Scientist: This site on a Bacteroidota acylphosphatase mixes acidic side chains, lysines and nonpolar patches across a helix and neighbouring strands. How does a nanobody complement all that without burying a charge unpaired?

The target is: MEQTISITISGLVQGVYYRHSTKEKALELGISGVVKNLPDGNVHILATGTADQLDELVHWCKQGPPHAKVKSVDVENLERQVFMSFVIQRS

The starting nanobody is: EVQLVESGGGLVQPGGSLRLSCAASGFSISRYTYIGWVRRAPGKGEELVARIYVGDGSTSYADSVKGRFTISADISKNTAYLQMNSLRVEDTAVYYCARLIETLDDGSFDIAYWGQGTLVTVSS

Folding the sequences together gives this model.
């Protein structure tokens, strides 16, 4: 059964390839959704997948790409949403 | 709007028990959620007495309450609980439910949302 989560990542997470690395990881896992930068400096993800796929994505988000310095990863469950693939959303 | 509403407080004699409930709305408690209970006694600071990571059920307790208090969560009811046994006069405080966020660099917790509080009075 697929579910949807919102992930908000804080820290030194913009300008460090976070969004592109998230897309690579999500596609590897079979997760659909979107990732974007927020005006406050955070990165935001909407992700739909199975519980196991989403757990792996959340675990990865705590590390991020090599140059990221992740401070926190905040996850909320949402009503299920359908996405066609995983994309980087520009503002 | 995110809300945390506590209930179950009241007057109890030393040695008694109370069960506090914390009903969440505006977000869903999930396996990714940290919930904590913070208390404030008159003239004293805040104390995080219990914390749970809902996903694996792992818990942490302040030394002052270890062995006496038990935190739990029920995803299906969107509710967290604090079972307080062997209550002492020193446990008299307003108890707040809180949604917590872990700070990964030092392992500390920030409070994302506070509840409104419920008063527990332990007195003979």
């Amino acid at each position: 059964m697929e579910q949807t989560i919102s992930i908000t990542i804080s820290g030194l997470v913009q300008g460090v390839y976070y969004r592109h690395s998230t897309k690579e990881k999500a596609l590897e896992l079979g997760i659909s959704g979107v990732v974007k930068n927020l005006p406050d400096g955070n990165v935001h993800i909407l992700a739909t997948g199975t519980a196991d796929q989403l757990d792996e994505l959340v675990h990865w988000c705590k590390q991020g790409p090599p140059h990221a310095k992740v401070k926190s990863v905040d996850v909320e469950n949402l009503e299920r949403q359908v996405f066609m693939s995983f994309v980087i959303q520009r503002s | 709007e995110v809300q945390l509403v506590e209930s179950g407080g009241g007057l109890v004699q030393p040695g008694g028990s109370l069960r506090l409930s914390c009903a969440a709305s505006g977000f869903s408690i999930s396996r990714y959620t940290y919930i904590g209970w913070v208390r404030r006694a008159p003239g004293k600071g805040e104390e995080l007495v219990a914390r749970i990571y809902v996903g694996d059920g792992s818990t942490s307790y302040a030394d002052s309450v270890k062995g006496r208090f038990t935190i739990s969560a029920d995803i299906s009811k969107n509710t967290a609980y604090l079972q307080m046994n062997s209550l002492r006069v020193e446990d008299t405080a307003v108890y707040y439910c809180a949604r917590l966020i872990e700070t990964l660099d030092d392992g500390s917790f920030d409070i994302a949302y506070w509840g409104q509080g419920t008063l527990v009075t332990v007195s003979s």

Colleague: The structures are computed predictions, and each outcome comes from scoring their interfaces, with nothing measured. Numbering runs sequentially along each chain, not by an antibody scheme.

Scientist: The opening round is L104D, in the binder's CDR3. What does the leucine touch, and what happens?

Colleague: Leu104 rests against the target's Lys62, Lys71 and Ser72, with a backbone-to-backbone hydrogen bond to Lys71. The mutation brings a large predicted loss. The complex cannot be modelled reliably, so I can only infer that a short, charged side chain replaces leucine's packing poorly.

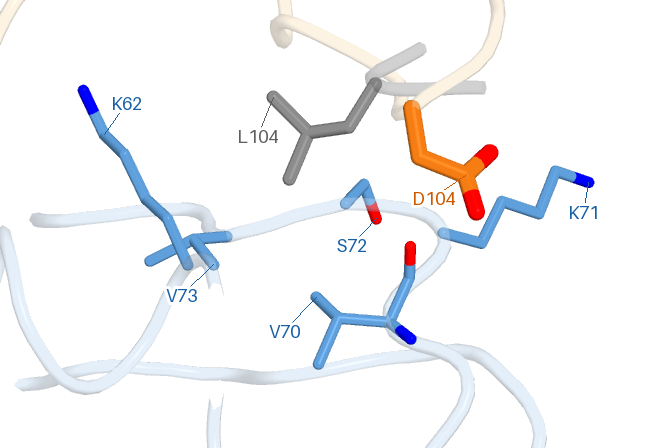
L104D is shown with the old side chain gray, the new one orange and target residues, including Lys62, Lys71 and Ser72, blue. The close-ups each come from a single predicted structure, whose polar contacts are dashed; the discussion ignores those that don't recur across predictions.

Scientist: What about S28H+Y32W+D105W?

Colleague: In CDR1, Ser28 grazes the target's Asn77, while Tyr32 hydrogen-bonds to its Asp55 and lies against Val58 and Val75. In CDR3, Asp105 has no stable partner. Predicted binding is improved, and this becomes the parent sequence for further mutations. Trp32 keeps tyrosine's contacts and adds the target's Gln3, Ile5, Leu54 and Asn77. Trp105 covers the target's Val70 and Lys71, bonding to the Val70 backbone. His28 stays marginal, and the binder's Arg31 loses two hydrogen bonds. Broader aromatic packing may help, but no single mutation can take the credit.

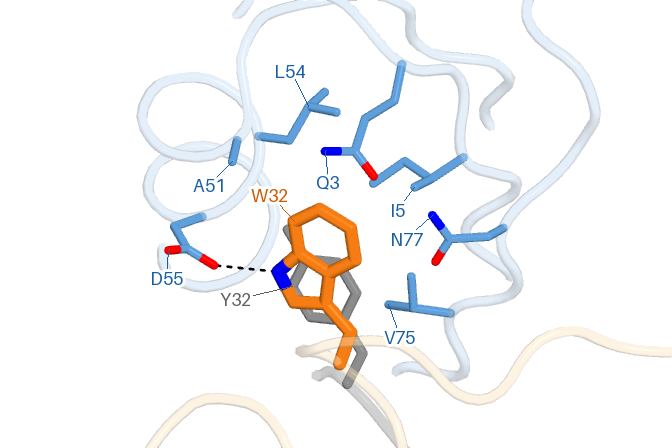
Y32W is shown among target residues including Ile5, Leu54, Asp55 and Val75.

Scientist: And F109Y?

Colleague: Phe109 makes no lasting contact with the target. Predicted binding is unchanged. Tyrosine finds no partner either, although the binder's Tyr113 gains a hydrogen bond to the target's Glu76.

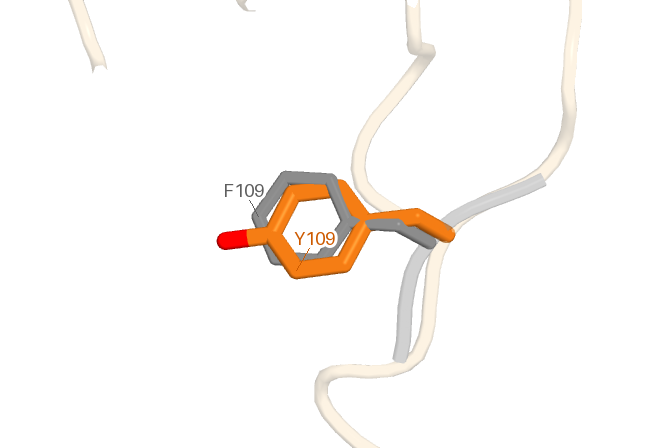
F109Y is shown with no target residue near enough to draw.

Scientist: W105Y changes the ring lying on the target's Val70 and Lys71. How does it fare?

Colleague: It is level with the parent sequence, which stays. Tyrosine lacks the bond to the Val70 backbone but touches both residues, suggesting that this bond is dispensable.

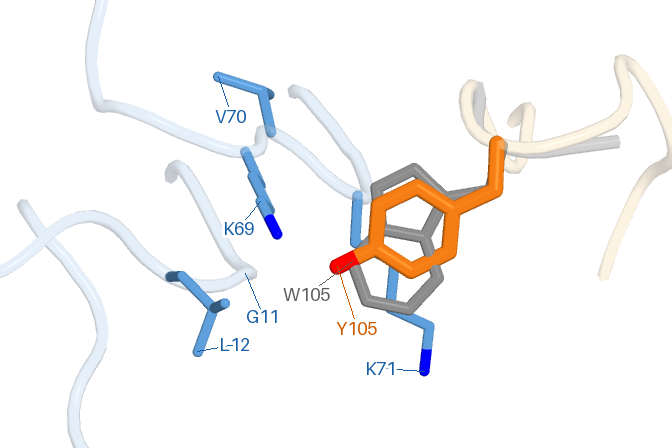
W105Y is shown near the target's Gly11, Val70 and Lys71.

Scientist: What does W32Y do, given tryptophan's reach across the target's helix and strands?

Colleague: It leaves predicted binding about the same. Tyrosine covers less but holds the target's Asp55, Val58 and Val75, while the binder's Arg31 regains a bond to the backbone of target Ala51. Either ring seems sufficient, and Trp32 is retained.

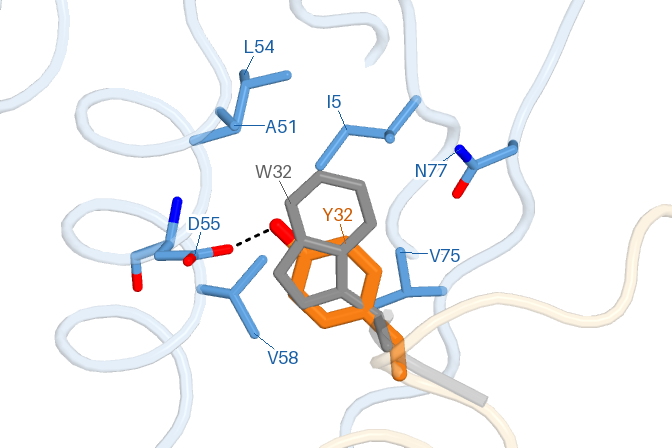
W32Y is shown beside the target's Asp55, Val58 and Val75.

Scientist: L104G removes the side chain that now meets the target's Lys62, Val70 and Lys71. What follows?

Colleague: The design is far inferior by the score. The backbone bond survives, but the packing goes, and the binder's Thr103 and Trp105 both lose contact with the target's Lys71. Leucine probably supplies nonpolar surface and steadies a loop that glycine loosens.

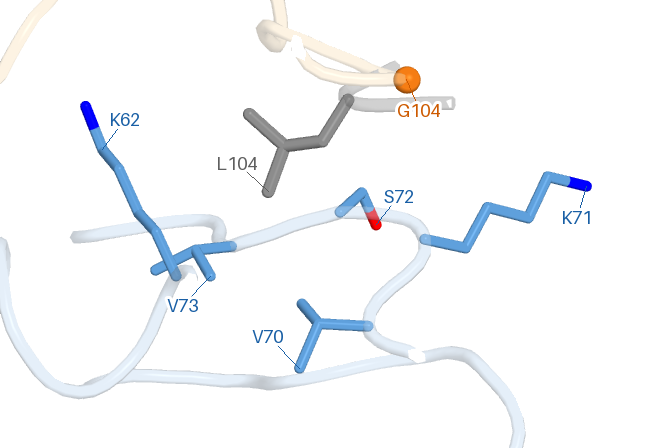
L104G is shown with the target's Lys62, Val70 and Lys71.

Scientist: How about W105E, putting an acid where the ring meets the target's Val70 and Lys71?

Colleague: That gives a predicted loss. Glutamate forms no persistent contact despite the nearby lysine, and the binder's Thr103 also leaves Lys71. This patch appears to favor a broad ring over an opposite charge.

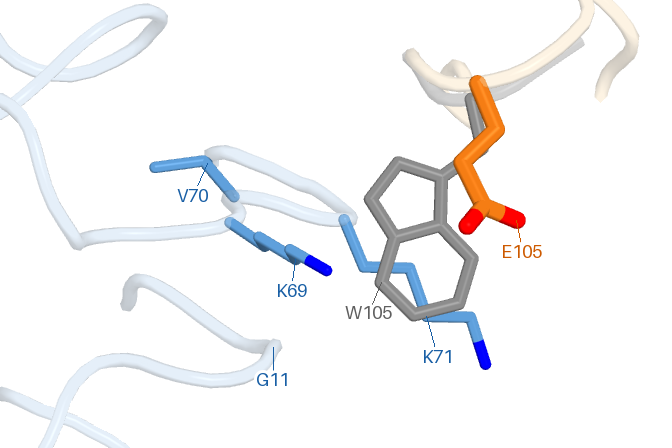
W105E is shown near the target's Lys69, Val70 and Lys71.

Scientist: And Y113A, where the tyrosine only brushes the target's Glu76?

Colleague: There is no appreciable predicted change. Alanine makes no stable contact, and the binder's Arg99 loses its bond to the backbone of target Val75, apparently at little cost.

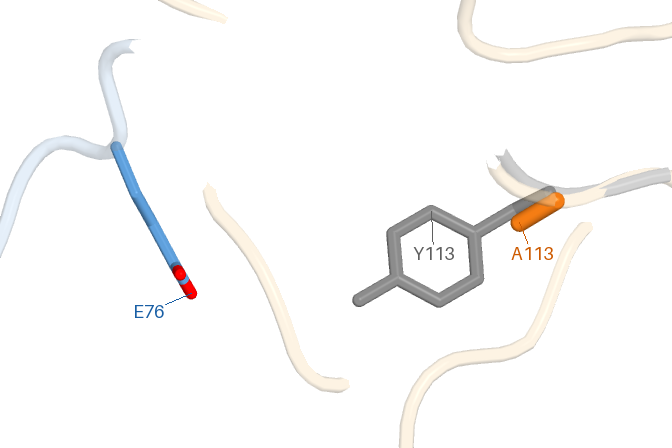
Y113A is shown with the target's Glu76.

Scientist: What happens with W32Y+T103L+W105Y?

Colleague: Trp32 sits around the target's Asp55, Thr103 against its Lys71, and Trp105 over its Val70 and Lys71. By the score this roughly ties, so none is kept. Tyr32 maintains the Asp55 bond, Leu103 and Tyr105 both touch Lys71, and the binder's Arg31 recovers two hydrogen bonds, perhaps offsetting the smaller rings.

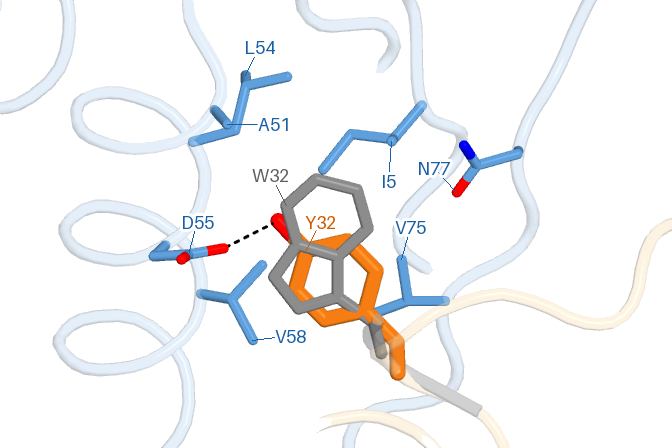
W32Y is shown with the target's Ala51, Asp55 and Val75.

Scientist: Y113K swaps that light touch on the target's Glu76 for a positive charge. With what result?

Colleague: Predicted binding holds steady. Lysine forms no lasting salt bridge, possibly because it remains in solvent, and the binder's Arg99 again loses its backbone partner.

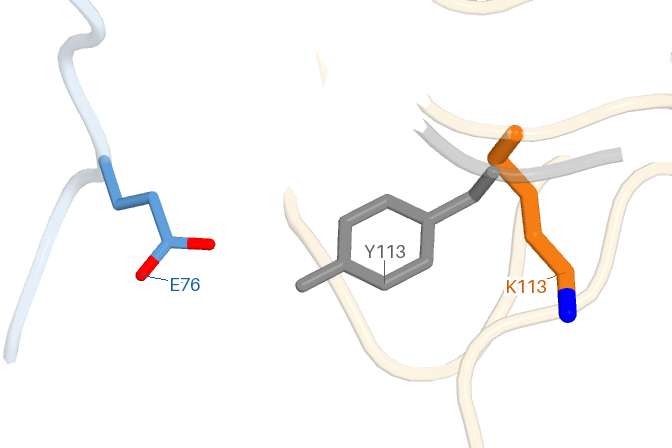
Y113K is shown beside the target's Glu76.

Scientist: What of T103V, at the threonine resting on the target's Lys71?

Colleague: It yields a predicted gain and joins the parent sequence. Valine still touches Lys71, and the binder's Leu104 adds the target's Ser72. Replacing a hydroxyl with a methyl may suit lysine's hydrocarbon stem. Shape may matter too, since leucine brings no gain in its combination.

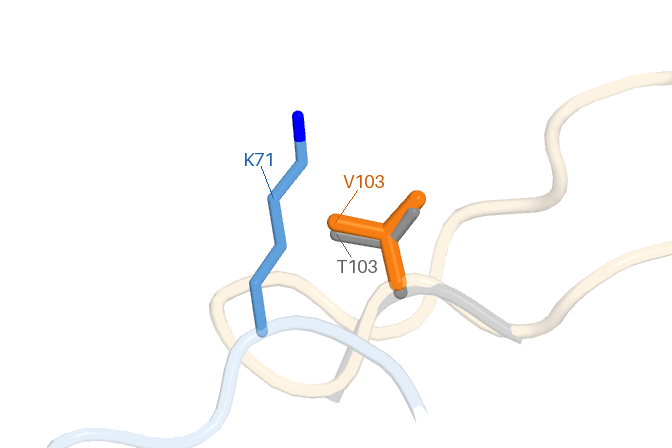
T103V is shown against the target's Lys71.

Scientist: And D110E, where the aspartate has no regular target partner?

Colleague: Predicted binding is essentially unchanged, so Asp110 stays. The longer glutamate reaches the target's Lys71, but the salt bridge may only repay the cost of shedding water and restraining flexible side chains.

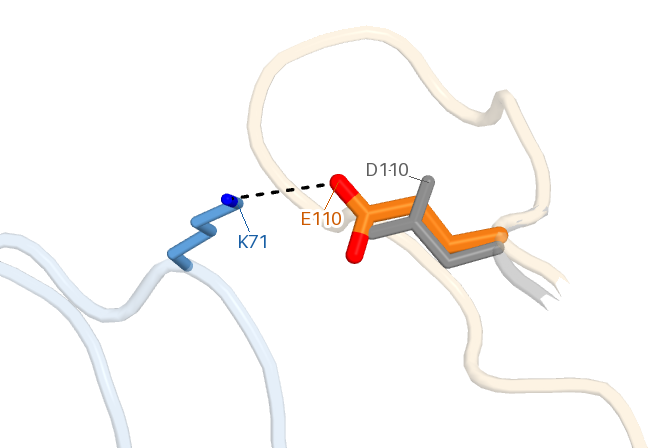
D110E is shown with the target's Lys71.

Scientist: How does W32Y+W105Y+F109Y compare?

Colleague: Trp32 spans the patch around the target's Asp55, Trp105 now meets its Gly11 as well as Val70 and Lys71, and Phe109 is unengaged. The prediction is on a par with the parent sequence, which stands. Tyr32 bonds to Asp55, Tyr105 bonds to the backbone of target Lys69, and Tyr109 stays free. The binder's Asp110 also pairs with Lys71. Tyrosines again seem adequate substitutes.

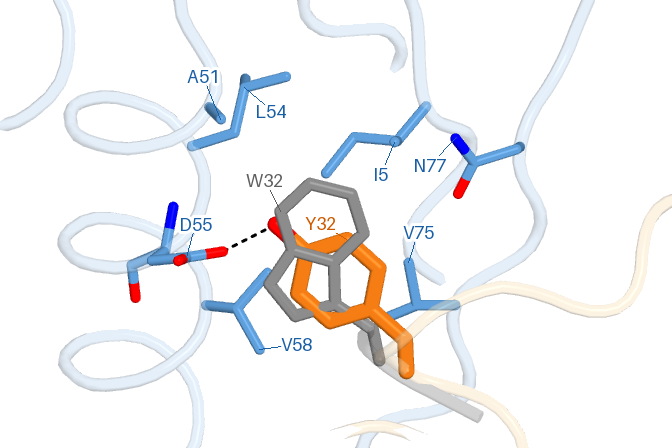
W32Y is shown near the target's Leu54, Asp55 and Val58.

Scientist: What about R99K? The arginine bridges the target's Asp74 and Glu76 and bonds to its Val75 backbone.

Colleague: Lysine is superior by the score and is carried forward. It keeps both salt bridges without the backbone bond, while the binder's Tyr113 gains a hydrogen bond to Glu76. Its compact charged group may fit better between the acids, though the contacts don't settle why.

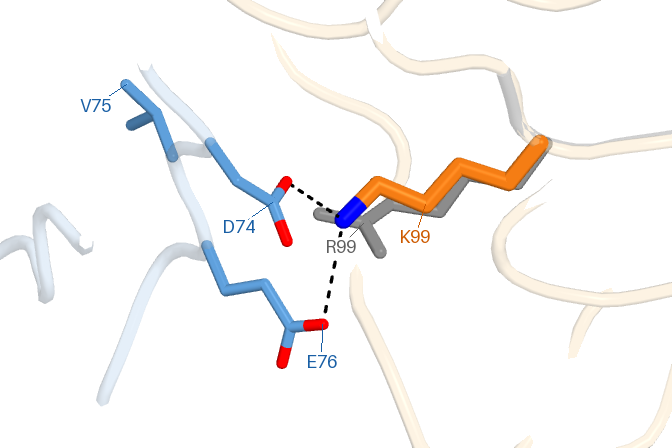
R99K is shown with the target's Asp74, Val75 and Glu76.

Scientist: And a round with W32S+K99R+Y113Q?

Colleague: Trp32 covers its broad patch, Lys99 pairs with both acids, and Tyr113 bonds to the target's Glu76. Predicted binding is greatly reduced. Ser32 touches only the target's Val75, Arg99 keeps both bridges, and Gln113 hardly reaches Glu76. A new bridge from the binder's Arg31 to target Asp52 doesn't compensate. Losing the ring at 32 is a plausible cause, but it isn't isolated.

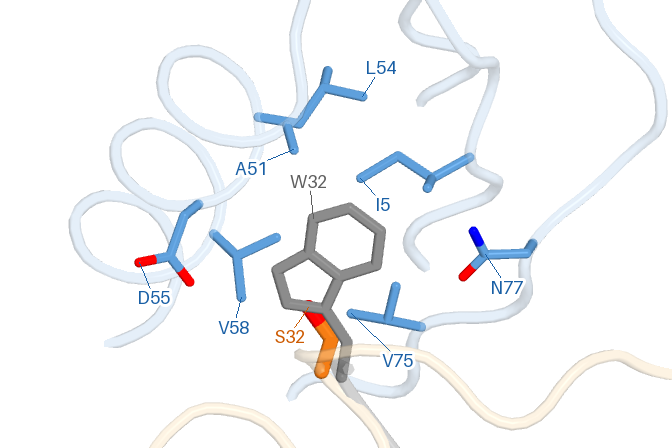
W32S is shown among the target's Ile5, Asp55, Val58 and Val75.

Scientist: What does W32F+L104I+W105A do?

Colleague: Trp32 bonds to the target's Asp55, while Leu104 and Trp105 share its Val70 and Lys71. The predicted loss is large. Phe32 keeps some packing but cannot make that bond, Ile104 trades Val70 for the target's Ser72, and Ala105 loses touch. Weakening both ends of the interface probably adds up, though the shares are unknown.

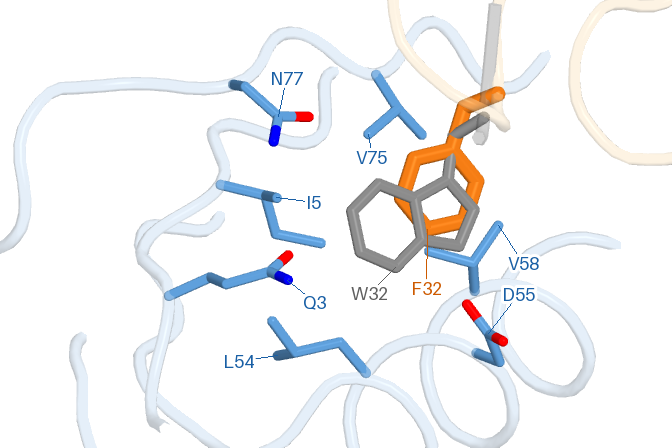
W32F is shown with the target's Ile5, Asp55, Val58 and Val75.

Scientist: And K99H+L104V+Y113D?

Colleague: Lys99 and Tyr113 engage the target's acidic strand, and Leu104 its Lys62, Val70 and Lys71. This design is much inferior by the score. His99 merely skims the target's Asp74, Asp113 has no partner, and both Val104 and Trp105 lose Val70. Mostly neutral histidine and shorter valine may cost charge pairing and packing, but their effects can't be separated.

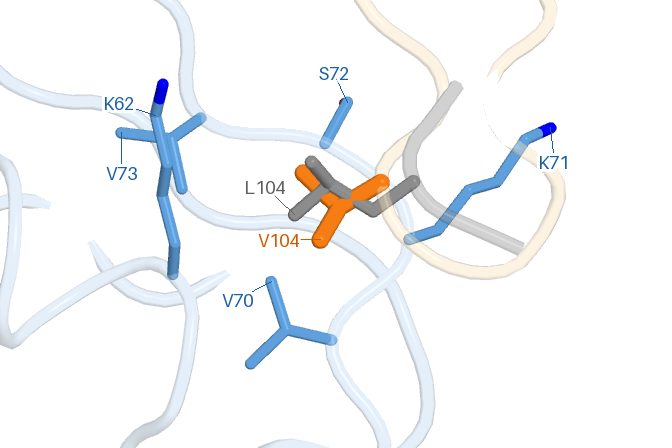
L104V is shown beside the target's Lys62, Val70 and Lys71.

Scientist: Which design comes out best overall?

Colleague: The one carrying S28H+Y32W+R99K+T103V+D105W, with a confidently modelled interface and a large predicted gain over the start.

Its sequence is: EVQLVESGGGLVQPGGSLRLSCAASGFHISRWTYIGWVRRAPGKGEELVARIYVGDGSTSYADSVKGRFTISADISKNTAYLQMNSLRVEDTAVYYCAKLIEVLWDGSFDIAYWGQGTLVTVSS

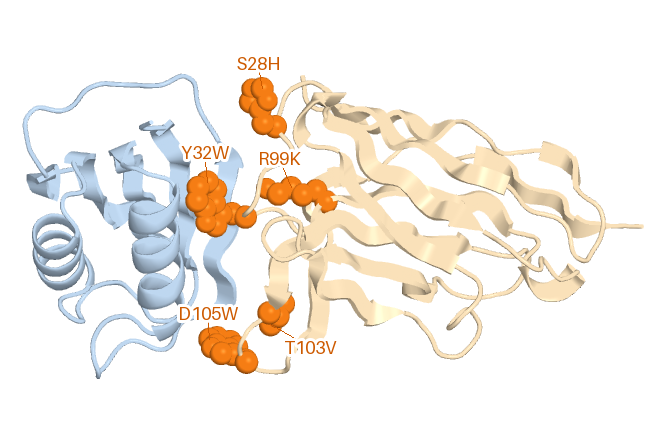
The whole final complex is shown with the target pale blue, the binder pale orange and side chains that differ from the start as orange spheres.

Scientist: So what does this target want from a binder?

Colleague: The predictions favor a hydrogen-bonding aromatic, tryptophan or tyrosine, at binder position 32, against the target's Asp55, Val58 and Val75. They favor a positive charge at 99, preferably lysine, for the target's Asp74 and Glu76. Around its Lys71, they favor valine at 103, leucine at 104 with its backbone hydrogen bond, and tryptophan or tyrosine at 105. The binder's Ser30, Arg31 and Ile101 also make contacts but are never varied, and His28 is never tested alone.

Single mutations at 109, 110 and 113 make little predicted difference, even when a salt bridge forms. Avoid aspartate or glycine at 104 and glutamate at 105, however inviting the target's lysines look. Evidence from combined mutations also argues against small residues at 32 or 105 and against losing the charge at 99.